Client: The target is a cobalamin-binding protein from Bacillota: MMGQKEELMGKLAEAVVEMDIAAVEAKCHEALEAGIPAFEAITDGLSAGMKKVGELWNNMEIFMPEVMGSVDAYYAGLKILKPEIKQNEKTSYLATVVMGTIWGDIHSVGKDVAIPVFEGENFKVIDLGLDVPVEKYIEAIKEHQADFVGLGTYMSETFLHVKDCVEEFKKAGIRDQVFVICGGPAVDSDFAKEMGADDAWNDAWEAVAGMKKLIAQHG

The starting design is a 94-residue minibinder: SKQRKKARVLSYVFLYLAKKNGLIPDSDDEESDHNEFNNYLEDNVFKSSDDMYKIEDEIYDKVSEKYGEDFFEKAYDDDGKLDKDKAKEYVKAL

Here is the predicted structure of the unmutated complex.
């Protein structure tokens, strides 16, 4: 019956919530030794843990430092499991997101939290890193046929680059191919839309809800 | 877990330090605290998780020197609820 696999996945998720890197690593190895497909352990273990973190966050039971601790535990597990995903292993994603911070912006924390949150909700995330020139966004959007591009704008001076980024997407002929979303404290939905983006959110879990809504409305 | 309890106590100590220093509003509203503190940290303090851990380690070292290494465990009651007045007291070590 299911018991042992589901118990192991539950303990893996619990270890992520508890910020317990050693336990996450141990449970990831146990999952592989038990023959559990690596992608399944990621989704049902690691990502399930991050989903529970989101519930704690939404209930205001934890602050950002606690989220970051669980994110570190998530990445420790991903480091073990991701290389073990087999080519013929069944993978299924809700959508593909290309993301990074806009050029001139080197703040990584908001993006580094958003990535596992999005992955936990079954998005495929292509992380371009920090201070990303528009050409790299365009290349990645085309290469991965991205459904979303996420522009991290954590400083007020870099928020204005969103408009330039959108104009370059138009010139490249890809603006209508992709939803442009912004994140960070320097944006809000009205200003992001004025810059030519589709929307903006300051909270990774709110961004997930918004992206799902965009998919449902345009899918 | 011990890691989660420690992180939560340190977060509240930092929150109250930020309020004391006028970096965020001094409010009794839990939603305001959650929003203002998290935004303050993201915008002004932490460019990476390394920055977070360095600050948490510094807070831990100073508080534990004055109140003992198990100070964060003493901040919880028998039901596992954090006593926020203990976190406010720990600010005095800083």
């Amino acid at each position: 019956m299911m018991g042992q696999k589901e118990e192991l996945m539950g303990k893996l998720a619990e270890a992520v919530v508890e910020m317990d890197i050693a336990a996450v690593e141990a449970k990831c190895h146990e999952a592989l030794e038990a023959g559990i497909p690596a992608f399944e352990a990621i989704t049902d273990g690691l990502s399930a843990g991050m989903k529970k973190v989101g519930e704690l966050w939404n209930n205001m039971e934890i602050f950002m430092p606690e989220v970051m601790g669980s994110v570190d535990a998530y990445y420790a597990g991903l480091k073990i499991l991701k290389p073990e995903i087999k080519q013929n292993e069944k993978t299924s994603y809700l959508a593909t997101v290309v993301m990074g911070t806009i050029w001139g912006d080197i703040h990584s924390v908001g993006k580094d939290v958003a990535i596992p949150v999005f992955e936990g909700e079954n998005f495929k995330v292509i992380d371009l890193g920090l201070d990303v020139p528009v050409e790299k966004y365009i290349e990645a959007i085309k290469e991965h046929q991205a459904d979303f591009v996420g522009l991290g704008t954590y400083m007020s001076e870099t928020f204005l680059h969103v408009k330039d980024c959108v104009e370059e997407f138009k010139k490249a002929g890809i603006r209508d191919q992709v939803f442009v979303i912004c994140g960070g404290p320097a944006v809000d939905s009205d200003f992001a839309k004025e810059m030519g983006a589709d929307d903006a959110w300051n909270d990774a879990w709110e961004a997930v809800a918004g992206m799902k809504k965009l998919i449902a409305q345009h899918g | 877990s011990k890691q989660r309890k420690k992180a939560r106590v340190l977060s509240y100590v930092f929150l109250y330090l930020a309020k004391k220093n006028g970096l965020i509003p001094d409010s009794d509203d839990e939603e305001s605290d959650h929003n203002e503190f998290n935004n303050y940290l993201e915008d002004n303090v932490f460019k990476s998780s390394d920055d977070m851990y360095k600050i948490e380690d510094e807070i831990y070292d100073k508080v534990s020197e004055k109140y003992g290494e198990d100070f964060f465990e003493k901040a919880y009651d028998d039901d596992g609820k954090l006593d926020k007045d203990k976190a406010k007291e720990y600010v005095k070590a800083l």

Where do they meet?

Consultant: The site centres on the target's hydrophobic W57, F63, P65 and M68. Binder helix 1 runs past target E18, M19 and F63, helix 2 covers W57 through P65, and helix 3 lies against M68 and D72. All structures and binding effects here come from computation, not measurement. Each variant is compared with the parent, the best design so far.

Client: With S to F at position 49, is the binder predicted to retain less affinity?

Consultant: No, it is predicted to hold more, and becomes the parent. On helix 3, serine only grazes target M68 and V109. Phenylalanine lies against both and reaches V71, D72 and D112, while binder F46 also gains contact with M68. The ring probably covers greasy surface that a small polar side chain leaves bare.

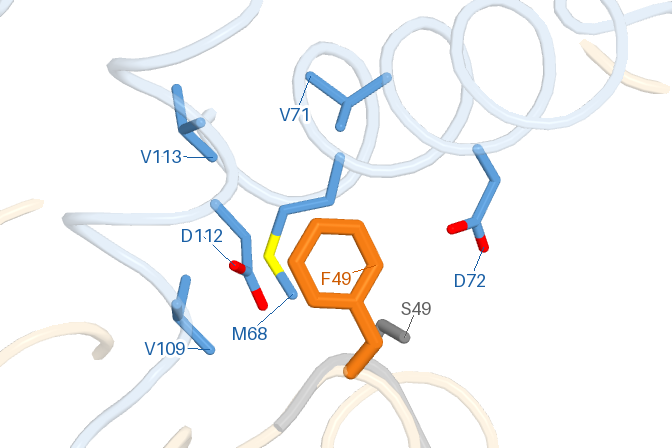
S to F at position 49 beside target M68, V71, D72, V109, D112 and V113, with the old side chain gray, the new one orange and target residues blue. These views use one predicted model apiece and draw its polar contacts as dashes; some don't hold up in repeat predictions, and the text doesn't count them.

Client: How would K to R at position 47 change the interaction?

Consultant: The predicted strength hardly changes, so K47 stays. Both residues hydrogen-bond from this binder loop to the backbone of target S108. Arginine touches target H107 but gives up another bond to S108. A hold made through the backbone may explain the indifference.

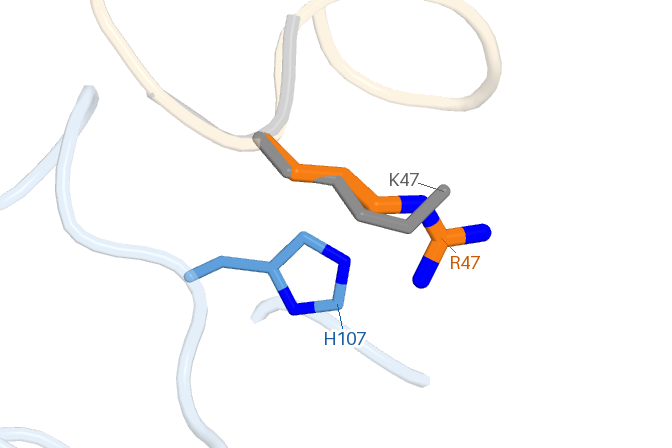
K to R at position 47, with target H107.

Client: What is your verdict on Y to F at position 12?

Consultant: Strongly unfavourable; predicted binding drops sharply, and Y12 stays. Either ring on helix 1 rests against target F63, and the small changes elsewhere don't explain the drop. The tyrosine hydroxyl may support the binder's own structure, but that is conjecture.

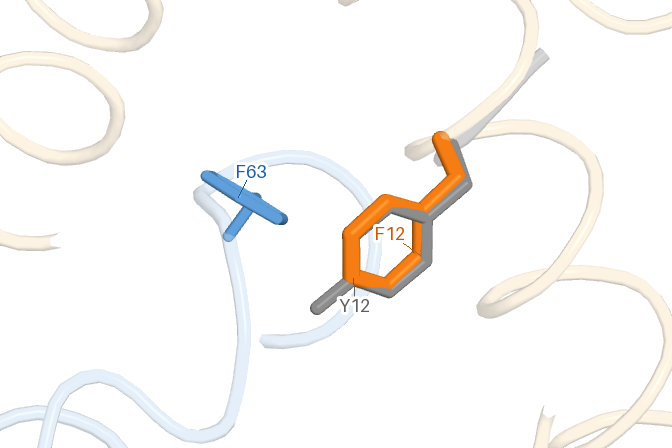
Y to F at position 12, with target F63.

Client: Does L to A at position 41 lose affinity?

Consultant: Yes, the prediction is a loss, so leucine remains. From helix 2 it presses on target P65, whereas alanine makes no lasting contact. Binder N38, E42 and F46 also lose contacts, despite gains elsewhere. Leucine's bulk seems to keep this region snug.

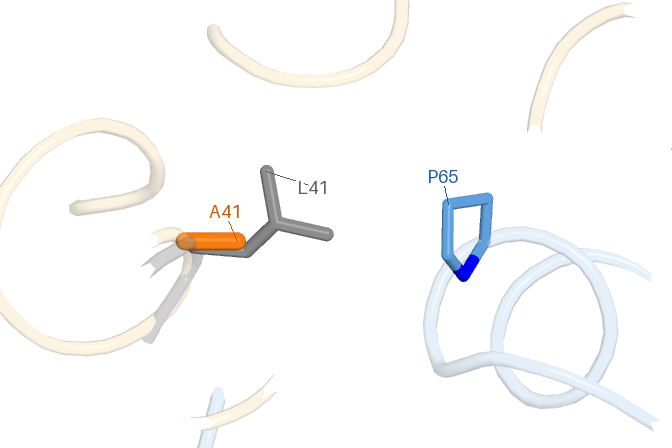
L to A at position 41, with target P65.

Client: Does S to T at position 11 make a weaker binder?

Consultant: No, a stronger one by prediction, and this is the new parent. Serine on helix 1 touches target F63; threonine keeps that contact and adds P65. Its extra methyl group plausibly fills a small hydrophobic gap.

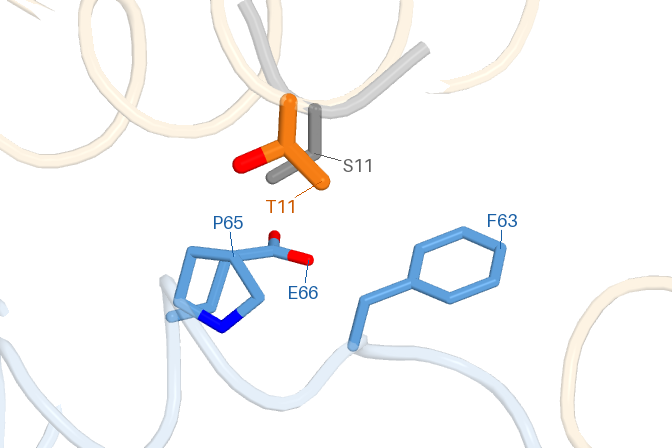
S to T at position 11, with target F63, P65 and E66.

Client: Is less affinity retained with N to M at position 38 plus F to I at position 49?

Consultant: Yes, far less is predicted, and neither is kept. Methionine on helix 2 still meets target W57 and F63, but its side chain cannot replace asparagine's hydrogen bond to the M64 backbone. Isoleucine keeps only M68 from the broad target patch under F49. Either loss could matter, and this pair doesn't separate them.

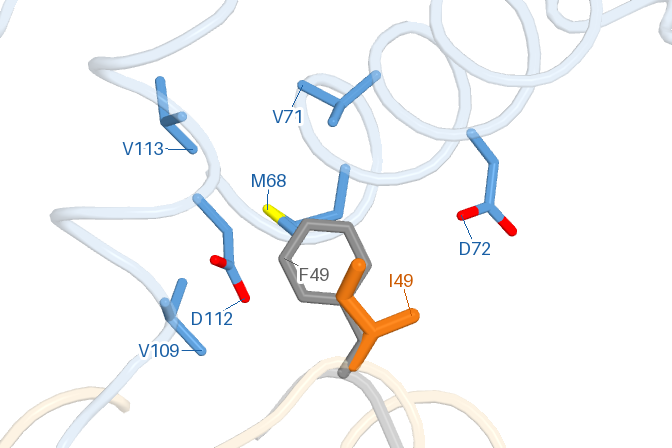
F to I at position 49, with target M68, V71, D72, V109, D112 and V113.

Client: How would L to K at position 15 with F to D at position 49 affect the interaction?

Consultant: They are predicted to weaken it greatly, so the parent stands. No reliable binding arrangement emerges, leaving no new contacts to read. In the parent, L15 on helix 1 touches target F63, and F49 covers hydrophobic surface flanked by target D72 and D112. Charges probably suit neither place, especially aspartate near those acids, but the blame can't be divided.

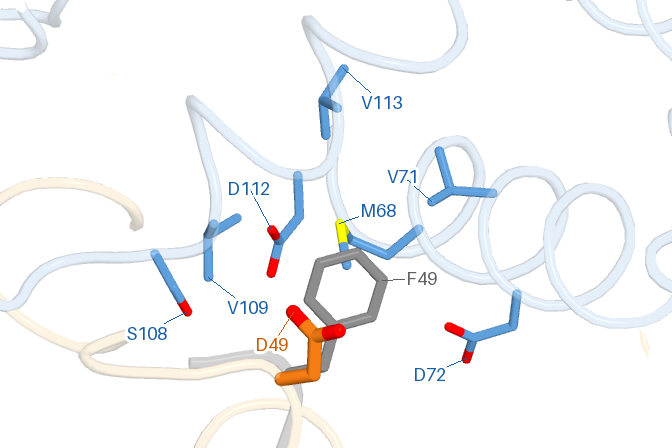
F to D at position 49, with target M68, V71, D72, S108, V109, D112 and V113.

Client: What verdict goes to S to H at position 1 with A to E at position 7?

Consultant: Neutral; predicted binding is flat, and neither carries forward. The terminal serine hydrogen-bonds to target E18, while histidine only brushes E18 and D20. On helix 1, glutamate keeps alanine's contact with target M19 and extends to P65 and E66. Gains and losses may cancel, or both may be minor.

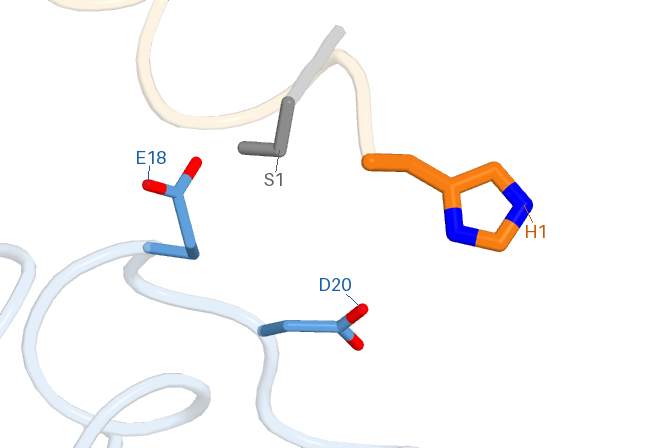
S to H at position 1, with target E18 and D20.

Client: Is affinity lost with Q to L at position 3 and A to F at position 7?

Consultant: No, predicted affinity is about preserved, and the parent is unchanged. Leucine turns glutamine's glancing approach into firm contact with target M19. Phenylalanine reaches target M19, P65 and E66, as glutamate does. Extra contact from this end of helix 1 seems to buy little.

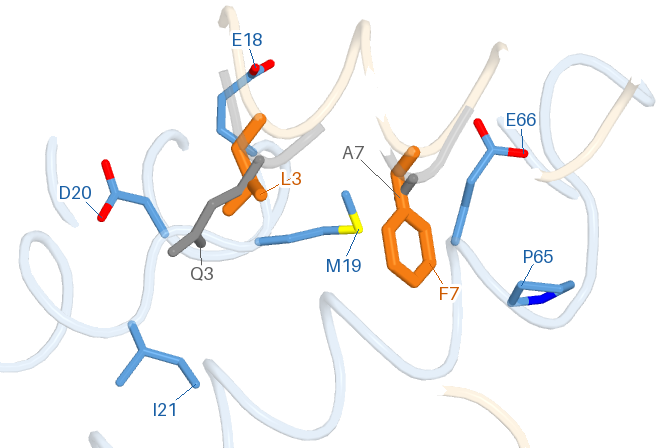
Q to L at position 3 and A to F at position 7, with target E18, M19, D20, I21, P65 and E66.

Client: Does E to F at position 56 make the binder weaker?

Consultant: No, computed binding is essentially unchanged, so the parent stays. Glutamate on helix 3 skims target P65, and phenylalanine settles against it. Aromatic rings generally suit proline, but this contact alone brings no clear gain.

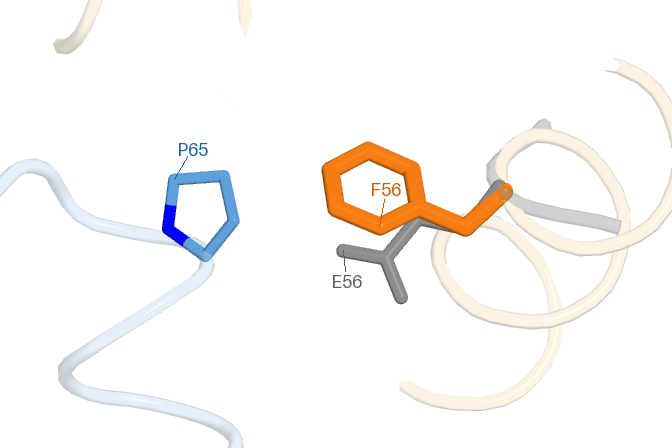
E to F at position 56, with target P65.

Client: Does D to Q at position 43 together with E to F at position 56 retain less affinity?

Consultant: No, the pair is predicted to hold more, and both enter the parent. F56 again meets target P65, and position 43 on helix 2 touches target P185 before and after. Since F56 alone is neutral, Q43 appears to make the difference, though it may need F56. The contacts don't show why; removing negative charge near an acidic target is one possibility.

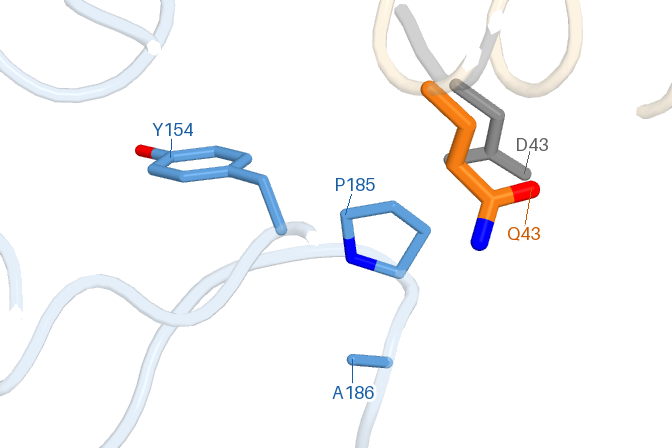
D to Q at position 43, with target Y154, P185 and A186.

Client: How would E to R at position 30 change things?

Consultant: It likely wouldn't change predicted binding, and E30 stays. Glutamate on helix 2 has no persistent target contact, while arginine reaches target M60. That contact lies at the rim, where a flexible side chain may contribute little.

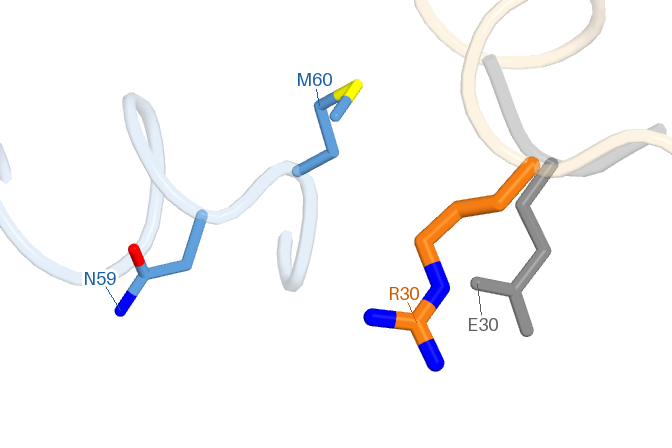
E to R at position 30, with target N59 and M60.

Client: And the verdict on D to P at position 33?

Consultant: Unfavourable; predicted binding goes down, so D33 remains. Aspartate touches target F63, but proline doesn't hold that contact, and nearby binder E31 loses target M60. Proline lacks the backbone NH a helix uses, so it may distort helix 2.

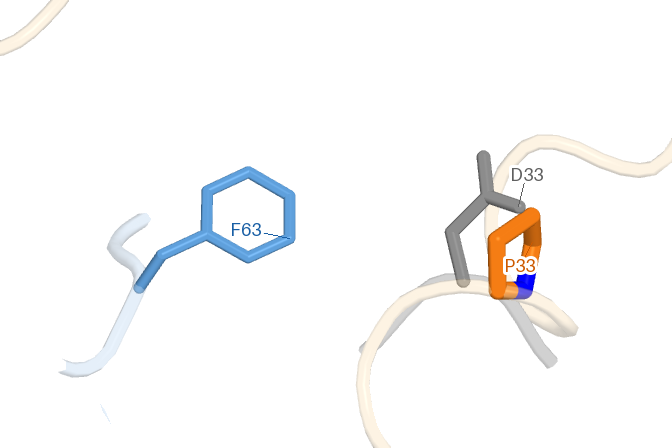
D to P at position 33, with target F63.

Client: Does R to H at position 4 with D to E at position 33 lose affinity?

Consultant: No, it is predicted to be roughly preserved, and neither is adopted. Histidine on helix 1 still touches target E18 and M19 but lacks arginine's salt bridge to E18. Glutamate only grazes target F63. Both interactions look dispensable here, which suggests proline's problem at position 33 is its backbone.

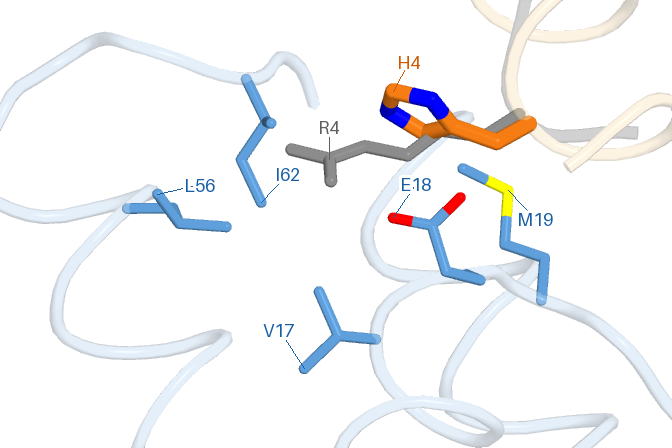
R to H at position 4, with target V17, E18, M19, L56 and I62.

Client: Do N to P at position 39 and F to A at position 49 make a weaker binder?

Consultant: Yes, a much weaker one in the predictions, and both are dropped. Alanine makes only faint contact where F49 covers target M68, V71, D72 and V109. The binder shifts: position 39, formerly skimming target P185, now meets W57 and M60, while binder H34 loses W57. A disturbed helix 2, the missing ring, or both could be responsible.

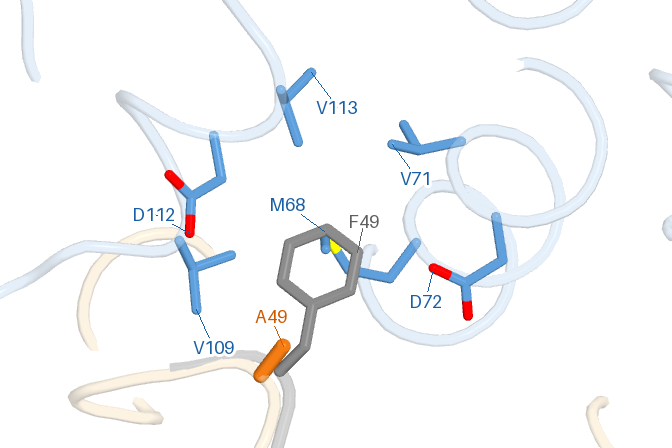
F to A at position 49, with target M68, V71, D72, V109, D112 and V113.

Client: Which design is best overall?

Consultant: The one carrying F49, T11, Q43 and F56. Its predicted binding is far better than the starting design's, with a confidently modelled interface: SKQRKKARVLTYVFLYLAKKNGLIPDSDDEESDHNEFNNYLEQNVFKSFDDMYKIFDEIYDKVSEKYGEDFFEKAYDDDGKLDKDKAKEYVKAL

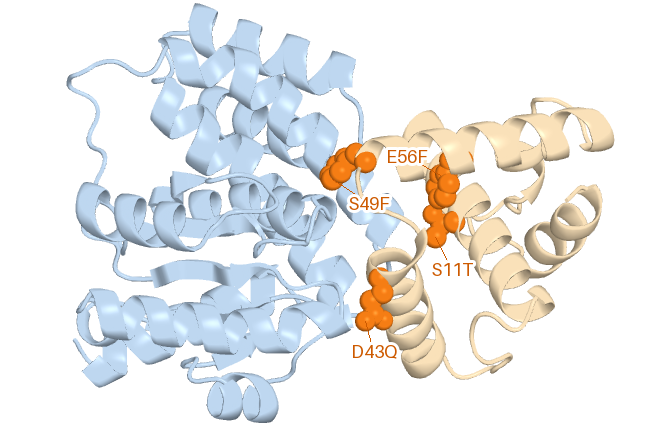
The final complex, with the target pale blue, the binder pale orange and side chains that differ from the start as orange spheres.

Client: What does this target want from a binder?

Consultant: The predictions favor close hydrophobic cover of its F63, P65 and M68. On the binder, that means a large aromatic at position 49, reaching toward target V71 and V109, with leucine at 41, threonine at 11 and tyrosine, hydroxyl included, at 12. They also favor Q43 paired with F56. Binder H34, N38 and K47 supply hydrogen bonds to the target backbone and seem worth preserving, though their individual value is unsettled.

The predictions disfavor proline in helix 2 and shrinking L41. Every variant replacing F49 fares far worse, although each carries a second mutation. Changes at binder positions 1, 3, 4, 7 and 30 appear tolerated, but added contacts there bring no predicted gain.